Researcher: The target is an anti-sigma factor antagonist from Bacilli, possibly just one domain of it: MNLQVDLHEENSVQHFKVVGEIDAFTAPVLREKLSEHPVKEGMKAEIDLSDVEYMDSTGLGVFVGYFKQVKESGGQVKITGLSPRLKRLFDITGLDEVMDIEAHKEDKGGFNDATV

The starting antibody Fv is: VH: DVQLQESGPSLVKPSQTLSLTCSVTGDSIKRKFWSWIRKFPGNRLEYMGYVFPLGVTSYNPSLKSRISITRDTSKNQYYLDLNSVTTEDTATYYCANFSLSYWGQGTLVTVSA VL: DIVLTQSPATLSVTPGNSVSLSCRASQSVGRKLHWYQQKSHESPRLLIKYASELMSGIPSRFSGSGSGTDFTLSINSVETEDFGMYFCQQRGLFSMTFGGGTKLEIK

This is the structural model for those sequences.
Amino acid sequence: MNLQVDLHEENSVQHFKVVGEIDAFTAPVLREKLSEHPVKEGMKAEIDLSDVEYMDSTGLGVFVGYFKQVKESGGQVKITGLSPRLKRLFDITGLDEVMDIEAHKEDKGGFNDATV
Amino acid sequence: DVQLQESGPSLVKPSQTLSLTCSVTGDSIKRKFWSWIRKFPGNRLEYMGYVFPLGVTSYNPSLKSRISITRDTSKNQYYLDLNSVTTEDTATYYCANFSLSYWGQGTLVTVSA
Amino acid sequence: DIVLTQSPATLSVTPGNSVSLSCRASQSVGRKLHWYQQKSHESPRLLIKYASELMSGIPSRFSGSGSGTDFTLSINSVETEDFGMYFCQQRGLFSMTFGGGTKLEIK
């Protein structure tokens, strides 16, 4: 099992924790897991990617589609735990230019957060 | 260096579909965002939309019912289709990368009977 | 959607003098505001990204400032090759808009 997605809700925020690898083989599983929790008007979502070891542009496509769905509902998405490797993927694809990327001070591993 | 080149008809009749091709060299379109922009007479620029992997697109709301942006990664090309054109769609059309740091030369498309 | 208002619409200047061009956003865009130059018969050229980051190969007489809703492009000692259109642009993942432009012309 190459991908695990855990969800919990706290204070009206949907918290997703993603563990493993996101590629063409696991991207459908990720999309299914995100869709199991319907987007509500004004929804706030946080997606923790700190334990994602690998992601390609197919995986990013799933997330961009989800961001669009949440944004269209008047909501907001925050990505937490962007490792240096994943941050480079955001740079290469251009996502860093359209998201707010912040260094996470309490995370000494060079991790970043991204908000849409 | 990345280079982009637009191609397609220079004259389109009202009610038809405007179809343009952007050919990209020096970079792969496979994993990145790619854009279409147009410039109207009078020097107003309009961002039309982009395409990304998995068929993910985002379109200017004013065009949403008429626009389609698609790609063919085997040819390293992406495409603009704009349906039901009117004379108000007369413009110079540009393809560009996502950051808009690389632009094609632009192609003038006139919509006229 | 985010509206970018550029002022003035036209700016006449004698070469050697300095100018400032204004761009105002209808809501905050943080620092995700970019400046483009377009000369006659050319494609737009990115001058400054993220409000103040000068692109490689752009003369140092160009500079940008601002954040949030109010942004300025400055040109110190305008040269004849600087005349043309200037556009500001904001980029979000689902919203990208241009200002109406400022025409910089010889006085």
């Amino acid at each position: 099992m190459n991908l695990q997605v855990d969800l919990h809700e706290e204070n009206s925020v949907q918290h997703f924790k993603v563990v493993g690898e996101i590629d063409a083989f696991t991207a459908p599983v990720l999309r299914e897991k995100l869709s199991e929790h319907p987007v509500k008007e004004g929804m706030k979502a946080e997606i923790d990617l700190s334990d994602v070891e690998y992601m390609d542009s197919t995986g990013l496509g799933v997330f961009v589609g989800y961001f669009k769905q949440v944004k269209e509902s008047g909501g907001q998405v925050k990505i937490t735990g962007l490792s240096p490797r994943l941050k480079r993927l955001f740079d290469i694809t251009g996502l860093d230019e359209v998201m707010d990327i912040e260094a996470h001070k309490e995370d000494k591993g060079g991790f970043n957060d991204a908000t849409v | 260096d990345v280079q982009l080149q637009e191609s397609g008809p220079s004259l389109v009749k009202p009610s038809q579909t405007l179809s343009l091709t952007c050919s990209v060299t020096g970079d792969s379109i496979k994993r990145k965002f790619w854009s279409w922009i147009r410039k109207f007479p009078g020097n107003r620029l309009e961002y039309m939309g982009y395409v990304f992997p998995l068929g993910v697109t985002s379109y200017n709301p004013s065009l949403k019912s008429r626009i389609s942006i698609t790609r063919d990664t085997s040819k390293n090309q992406y495409y603009l289709d704009l349906n039901s054109v009117t004379t108000e769609d007369t413009a110079t059309y540009y393809c560009a990368n996502f950051s808009l740091s690389y632009w094609g030369q632009g192609t003038l498309v006139t919509v006229s009977a | 959607d985010i509206v970018l208002t550029q002022s003035p619409a036209t700016l006449s200047v004698t070469p050697g003098n300095s100018v400032s061009l204004s761009c105002r956003a209808s809501q905050s865009v943080g620092r995700k505001l970019h400046w483009y130059q377009q000369k006659s018969h050319e494609s737009p050229r990115l001058l400054i990204k993220y409000a103040s980051e000068l692109m490689s190969g752009i003369p140092s007489r160009f500079s940008g400032s601002g954040s949030g809703t109010d942004f300025t492009l400055s040109i110190n000692s305008v040269e004849t090759e600087d005349f043309g259109m200037y556009f500001c642009q904001q980029r979000g993942l689902f919203s990208m808009t241009f200002g109406g432009g400022t025409k910089l012309e010889i006085k």

Where does it sit?

Modeller: On a mostly helical face, with nonpolar Leu60, Val64, Phe67, Leu95 and Val98, small Gly61, and polar Ser57, Lys68 and Glu97. These structures and binding outcomes are all predictions, with no measured affinity behind them. Numbering runs sequentially along each chain. Antibody residues are marked VH or VL, and unmarked ones are the target's. The parent is the best design so far.

Researcher: The first round puts aspartate in place of VL Arg91 and leucine in place of VL Phe94. What happens?

Modeller: It underperforms the parent badly in silico, with no reliable pose. VL Arg91 forms a salt bridge with Glu97, which aspartate would probably repel. VL Phe94 lies against Val64, Phe67, Lys68, Lys71 and Val116, a spread leucine may not cover. Either swap could be responsible.

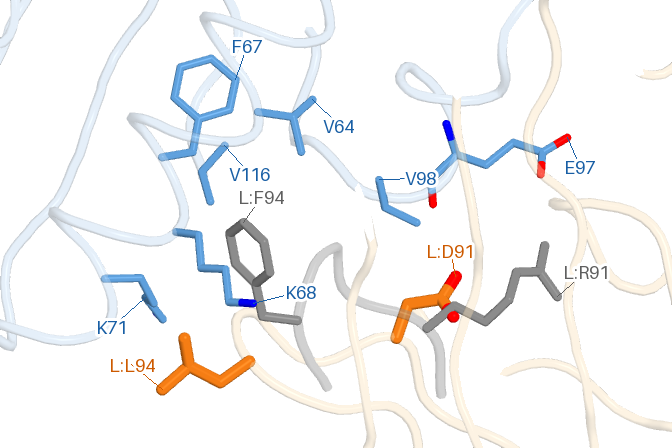
Aspartate in place of VL Arg91 and leucine in place of VL Phe94, overlaid on the parent's pose near Glu97 and Phe67, with old side chains gray, new ones orange and target residues blue. Dashes in these pictures mark polar contacts in a single prediction; a bond that most other predictions lack is treated as absent in the text.

Researcher: What about valine in place of VH Arg31, with methionine in place of VL Leu93?

Modeller: That pair is far less likely to bind, by the model, and its placement is uncertain. In the parent, VH Arg31 rests against Ser57, while VL Leu93 nestles among Val64, Phe67, Leu95, Val98 and Val116. Flexible methionine may fit there poorly, but the two effects cannot be separated.

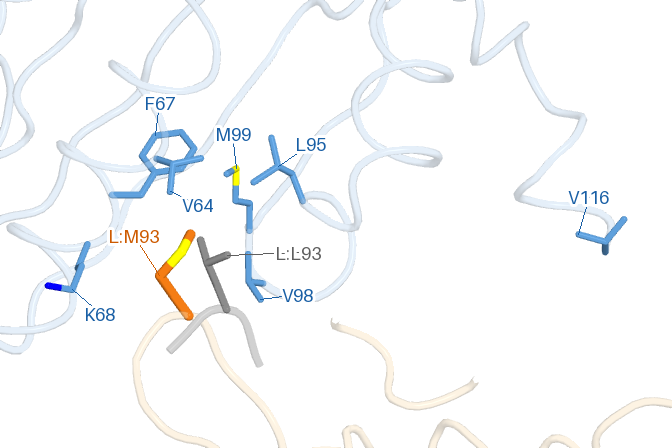
Methionine in place of VL Leu93, with Val64, Phe67, Leu95 and Val98.

Researcher: And histidine in place of VH Phe52?

Modeller: The result is far inferior by the score, without a trustworthy pose. The phenyl ring covers Leu60, Gly61, Val64 and Thr93. Glycine's lack of a side chain lets a ring lie close to a helix, and a smaller, more polar ring presumably suits that surface poorly.

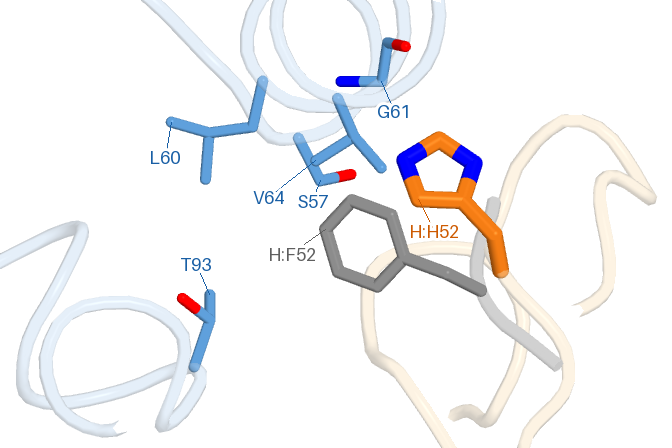
Histidine in place of VH Phe52, with Leu60, Gly61, Val64 and Thr93.

Researcher: How does threonine in place of VH Ser99 fare?

Modeller: It outperforms the parent in silico and is carried forward. Serine only grazes Glu97, whereas threonine packs against it, plausibly thanks to its extra methyl group. Elsewhere, VL Leu93 loses touch with Leu95.

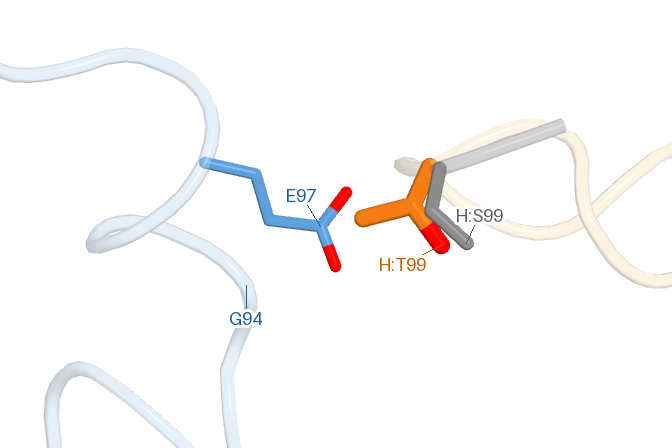
Threonine in place of VH Ser99, with Gly94 and Glu97.

Researcher: Next is glycine in place of VH Leu54.

Modeller: By the model, this is less likely to bind, so the parent stays. Leucine reaches Thr58, Gly61 and Val62, while glycine merely brushes Thr58 and the target's Arg31. VL Leu93 regains Leu95, but that apparently cannot make up for the missing side chain.

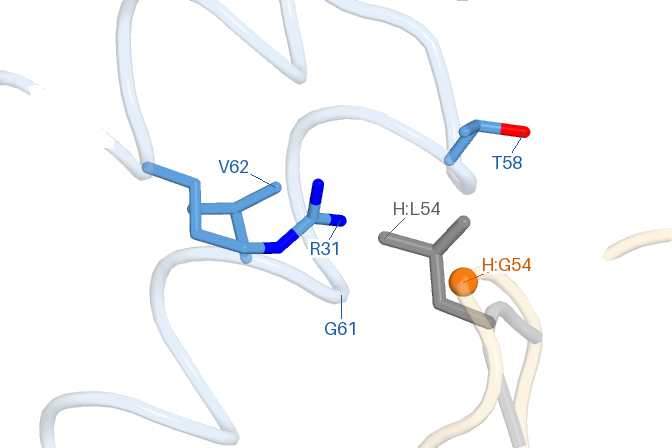
Glycine in place of VH Leu54, with the target's Arg31, Thr58, Gly61 and Val62.

Researcher: What does glycine in place of VH Ser58 do?

Modeller: It underperforms by a wide margin in silico and yields no dependable pose. Serine hardly meets Lys68, so its contacts don't explain this. Glycine may loosen the neighbouring backbone, where VH Thr57 hydrogen-bonds to Lys68.

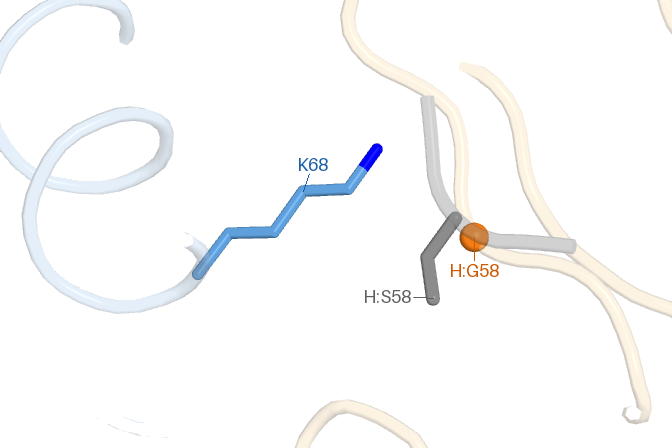
Glycine in place of VH Ser58, with Lys68.

Researcher: And a round with tyrosine in place of VH Phe98?

Modeller: By the score it is greatly inferior, and the complex is no longer well defined. Phenylalanine sits against Gly94 and Val98. Tyrosine adds only a hydroxyl, so I infer that this spot lacks either room or a hydrogen-bond partner for it.

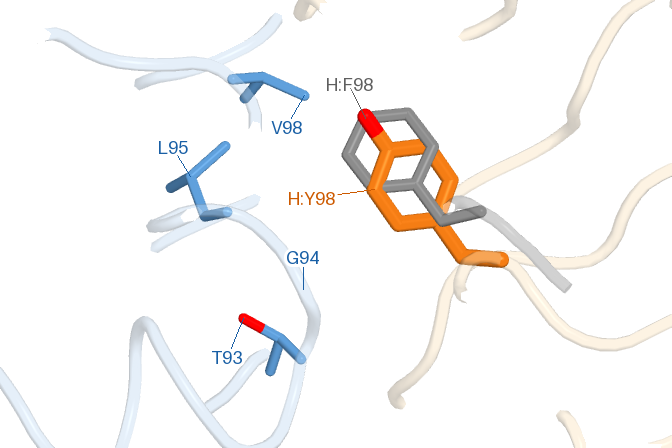
Tyrosine in place of VH Phe98, with Thr93, Gly94, Leu95 and Val98.

Researcher: Suppose we have tyrosine in place of VL Leu93 and asparagine in place of VL Phe94.

Modeller: Binding becomes much less likely, by the model, with no convincing pose. Both original residues touch Phe67 and Val116, with the leucine also reaching Val98. Tyrosine could crowd this patch, and asparagine would give up a broad nonpolar surface. The round cannot apportion the loss.

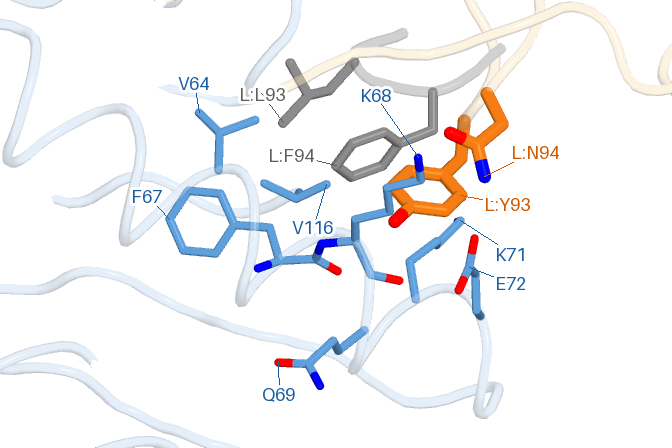
Tyrosine in place of VL Leu93 and asparagine in place of VL Phe94, overlaid on the parent's pose near Val64, Phe67 and Val116.

Researcher: What about isoleucine in place of VL Leu93, alone?

Modeller: This also underperforms heavily in silico and has no settled pose. Isoleucine matches leucine in size and greasiness but branches nearer the backbone. That suggests shape matters, either for fitting against Phe67, Val98 and Val116 or for the loop's own conformation.

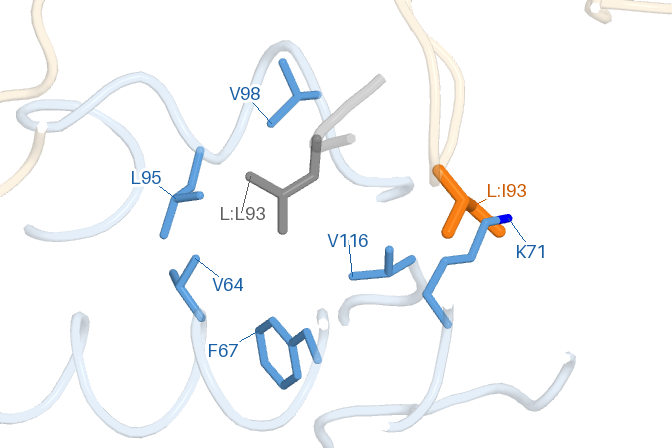
Isoleucine in place of VL Leu93, overlaid on the parent's pose near Phe67, Val98 and Val116.

Researcher: Now aspartate in place of VH Arg31.

Modeller: The variant is superior by the score and becomes the parent, keeping VH Thr99. Arginine simply leans on Ser57; aspartate keeps that contact and adds a hydrogen bond. A short carboxylate is a good acceptor for serine, which probably accounts for the gain.

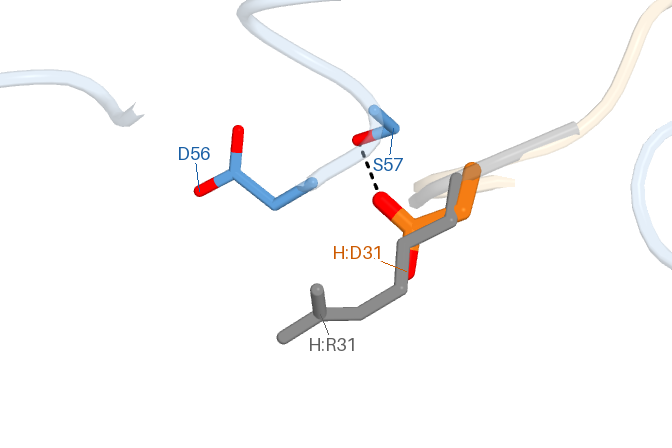
Aspartate in place of VH Arg31, with Asp56 and Ser57.

Researcher: How about serine in place of VH Val56?

Modeller: The model rates it far less likely to bind and cannot place it with confidence. Valine lies on Gly61 and Val64, helping VH Phe52 cover that helix. Small, polar serine would presumably leave the nonpolar surface poorly covered.

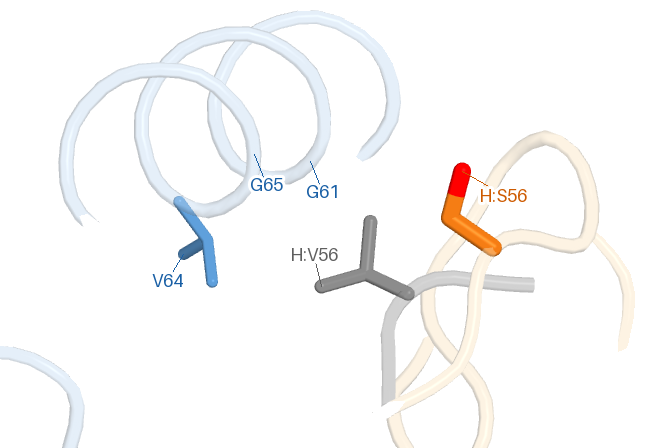
Serine in place of VH Val56, with Gly61, Val64 and Gly65.

Researcher: And lysine in place of VH Phe33?

Modeller: In silico it underperforms severely, with no credible pose. The ring touches Leu95 in the parent. Lysine probably brings a charge into hydrophobic surroundings, where shedding its water is costly.

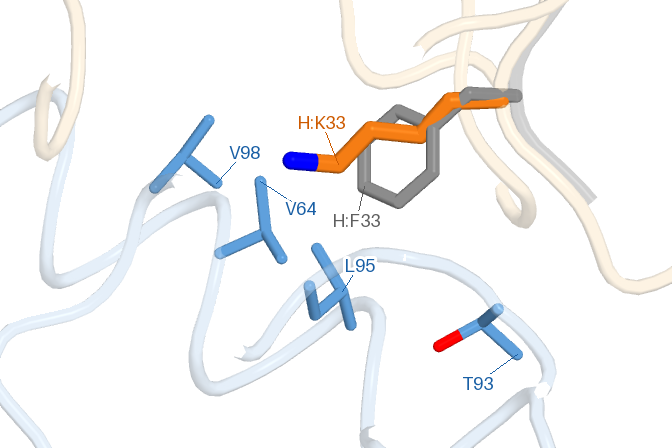
Lysine in place of VH Phe33, with Val64, Thr93, Leu95 and Val98.

Researcher: What if we go back, with serine in place of VH Thr99?

Modeller: It is about level by the score, and threonine stays. Contact with Glu97 fades, and VL Lys49 loses its salt bridge to that residue. Meanwhile VH Phe33 picks up Thr93 and VL Leu93 picks up Val64, perhaps compensating. Threonine's earlier advantage may therefore be modest or depend on the rest of the design.

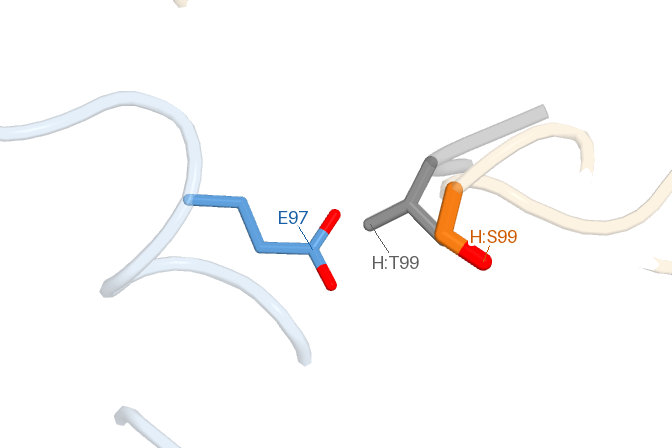
Serine in place of VH Thr99, with Glu97.

Researcher: Another round combines valine in place of VH Pro53 with leucine in place of VH Phe98.

Modeller: Together they outperform the parent in silico, and both are kept. Proline scarcely reaches Ser57 and Gly61, whereas valine presses against Ser57. Leucine retains the contacts with Gly94 and Val98, so that position can do without a ring. VL Lys32 gains Asp100, and VH Val56 loses Gly61. Closer packing may help, but neither swap can take the credit alone.

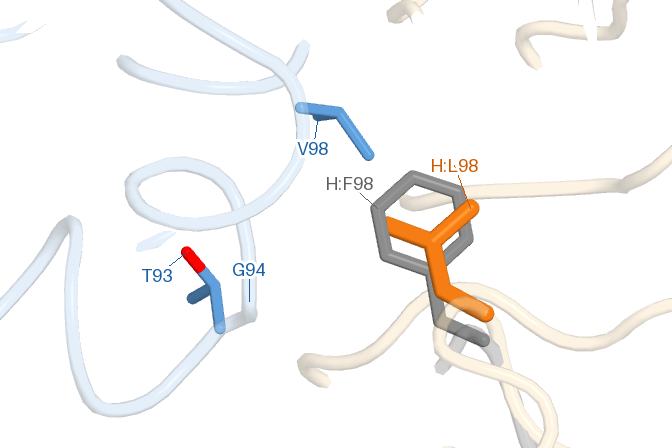
Leucine in place of VH Phe98, with Thr93, Gly94 and Val98.

Researcher: What comes of lysine in place of VH Phe52?

Modeller: It is much inferior by the score, and its position on the target is unresolved. The ring it replaces covers Leu60, Gly61 and Val64. Taken with histidine, this suggests that the patch favors a broad, nonpolar side chain.

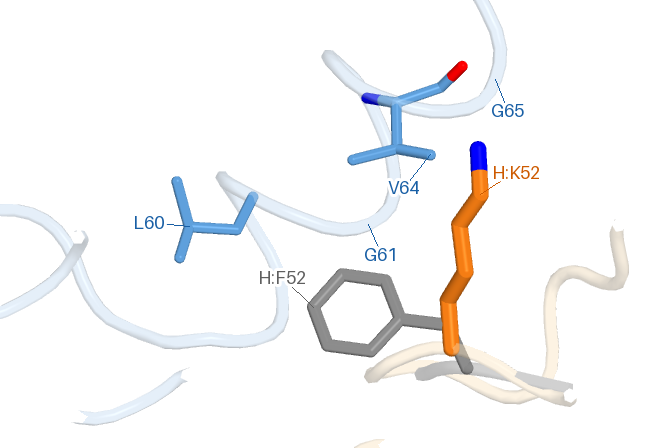
Lysine in place of VH Phe52, overlaid on the parent's pose near Leu60, Gly61 and Val64.

Researcher: And lysine in place of VH Leu54?

Modeller: By the model it is about as likely to bind as the parent, which stays. Lysine holds Thr58 but lets go of Gly61 and Val62. Its neighbours shift: VH Phe33 gains Thr93, VH Phe52 trades Val64 for Ser57, and VH Val56 trades Gly65 for Gly61. Given the glycine result, this position seems to need reach but tolerate charge, perhaps because lysine's tip can stay in water.

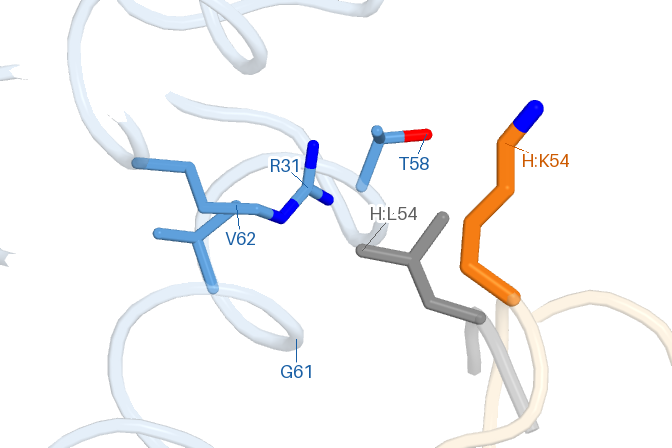
Lysine in place of VH Leu54, with the target's Arg31, Thr58, Gly61 and Val62.

Researcher: Which design comes out best overall?

Modeller: The one with VH Asp31, Val53, Leu98 and Thr99, and VL unchanged. It far outperforms the starting Fv in silico, and its interface is predicted with confidence.

Its sequence is: VH: DVQLQESGPSLVKPSQTLSLTCSVTGDSIKDKFWSWIRKFPGNRLEYMGYVFVLGVTSYNPSLKSRISITRDTSKNQYYLDLNSVTTEDTATYYCANLTLSYWGQGTLVTVSA VL: DIVLTQSPATLSVTPGNSVSLSCRASQSVGRKLHWYQQKSHESPRLLIKYASELMSGIPSRFSGSGSGTDFTLSINSVETEDFGMYFCQQRGLFSMTFGGGTKLEIK

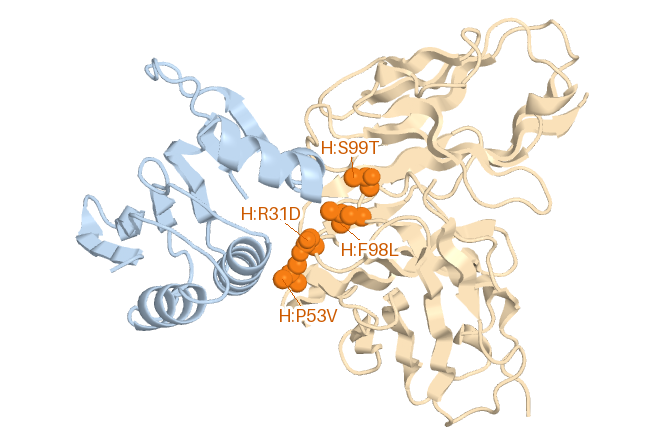
The whole final complex, with the target pale blue, the antibody pale orange and side chains that differ from the start as orange spheres.

Researcher: So what does this target want from a binder?

Modeller: The predictions favor a closely fitted nonpolar core. VH Phe33, Phe52 and Val56 cover the surface around Leu60, Gly61, Val64 and Leu95, and VH Leu98 meets Gly94 and Val98. VL Leu93 and Phe94 cover Phe67 and Val116, though VL Phe94 is never varied alone.

Around that core, they favor a hydrogen-bond acceptor at VH 31 for Ser57, with VH Val53 packed alongside, and a side chain at VH 54 long enough to reach Thr58. The best design meets Glu97 with positive charges from VL Lys49 and Arg91, plus packing from VL Tyr50 and VH Thr99, where serine does about as well.

They argue against polar or charged side chains at VH 33, 52 and 56, and against glycine at VH 54 or 58. Even conservative swaps call for caution, since tyrosine at VH 98 and isoleucine at VL 93 each sharply reduce predicted binding.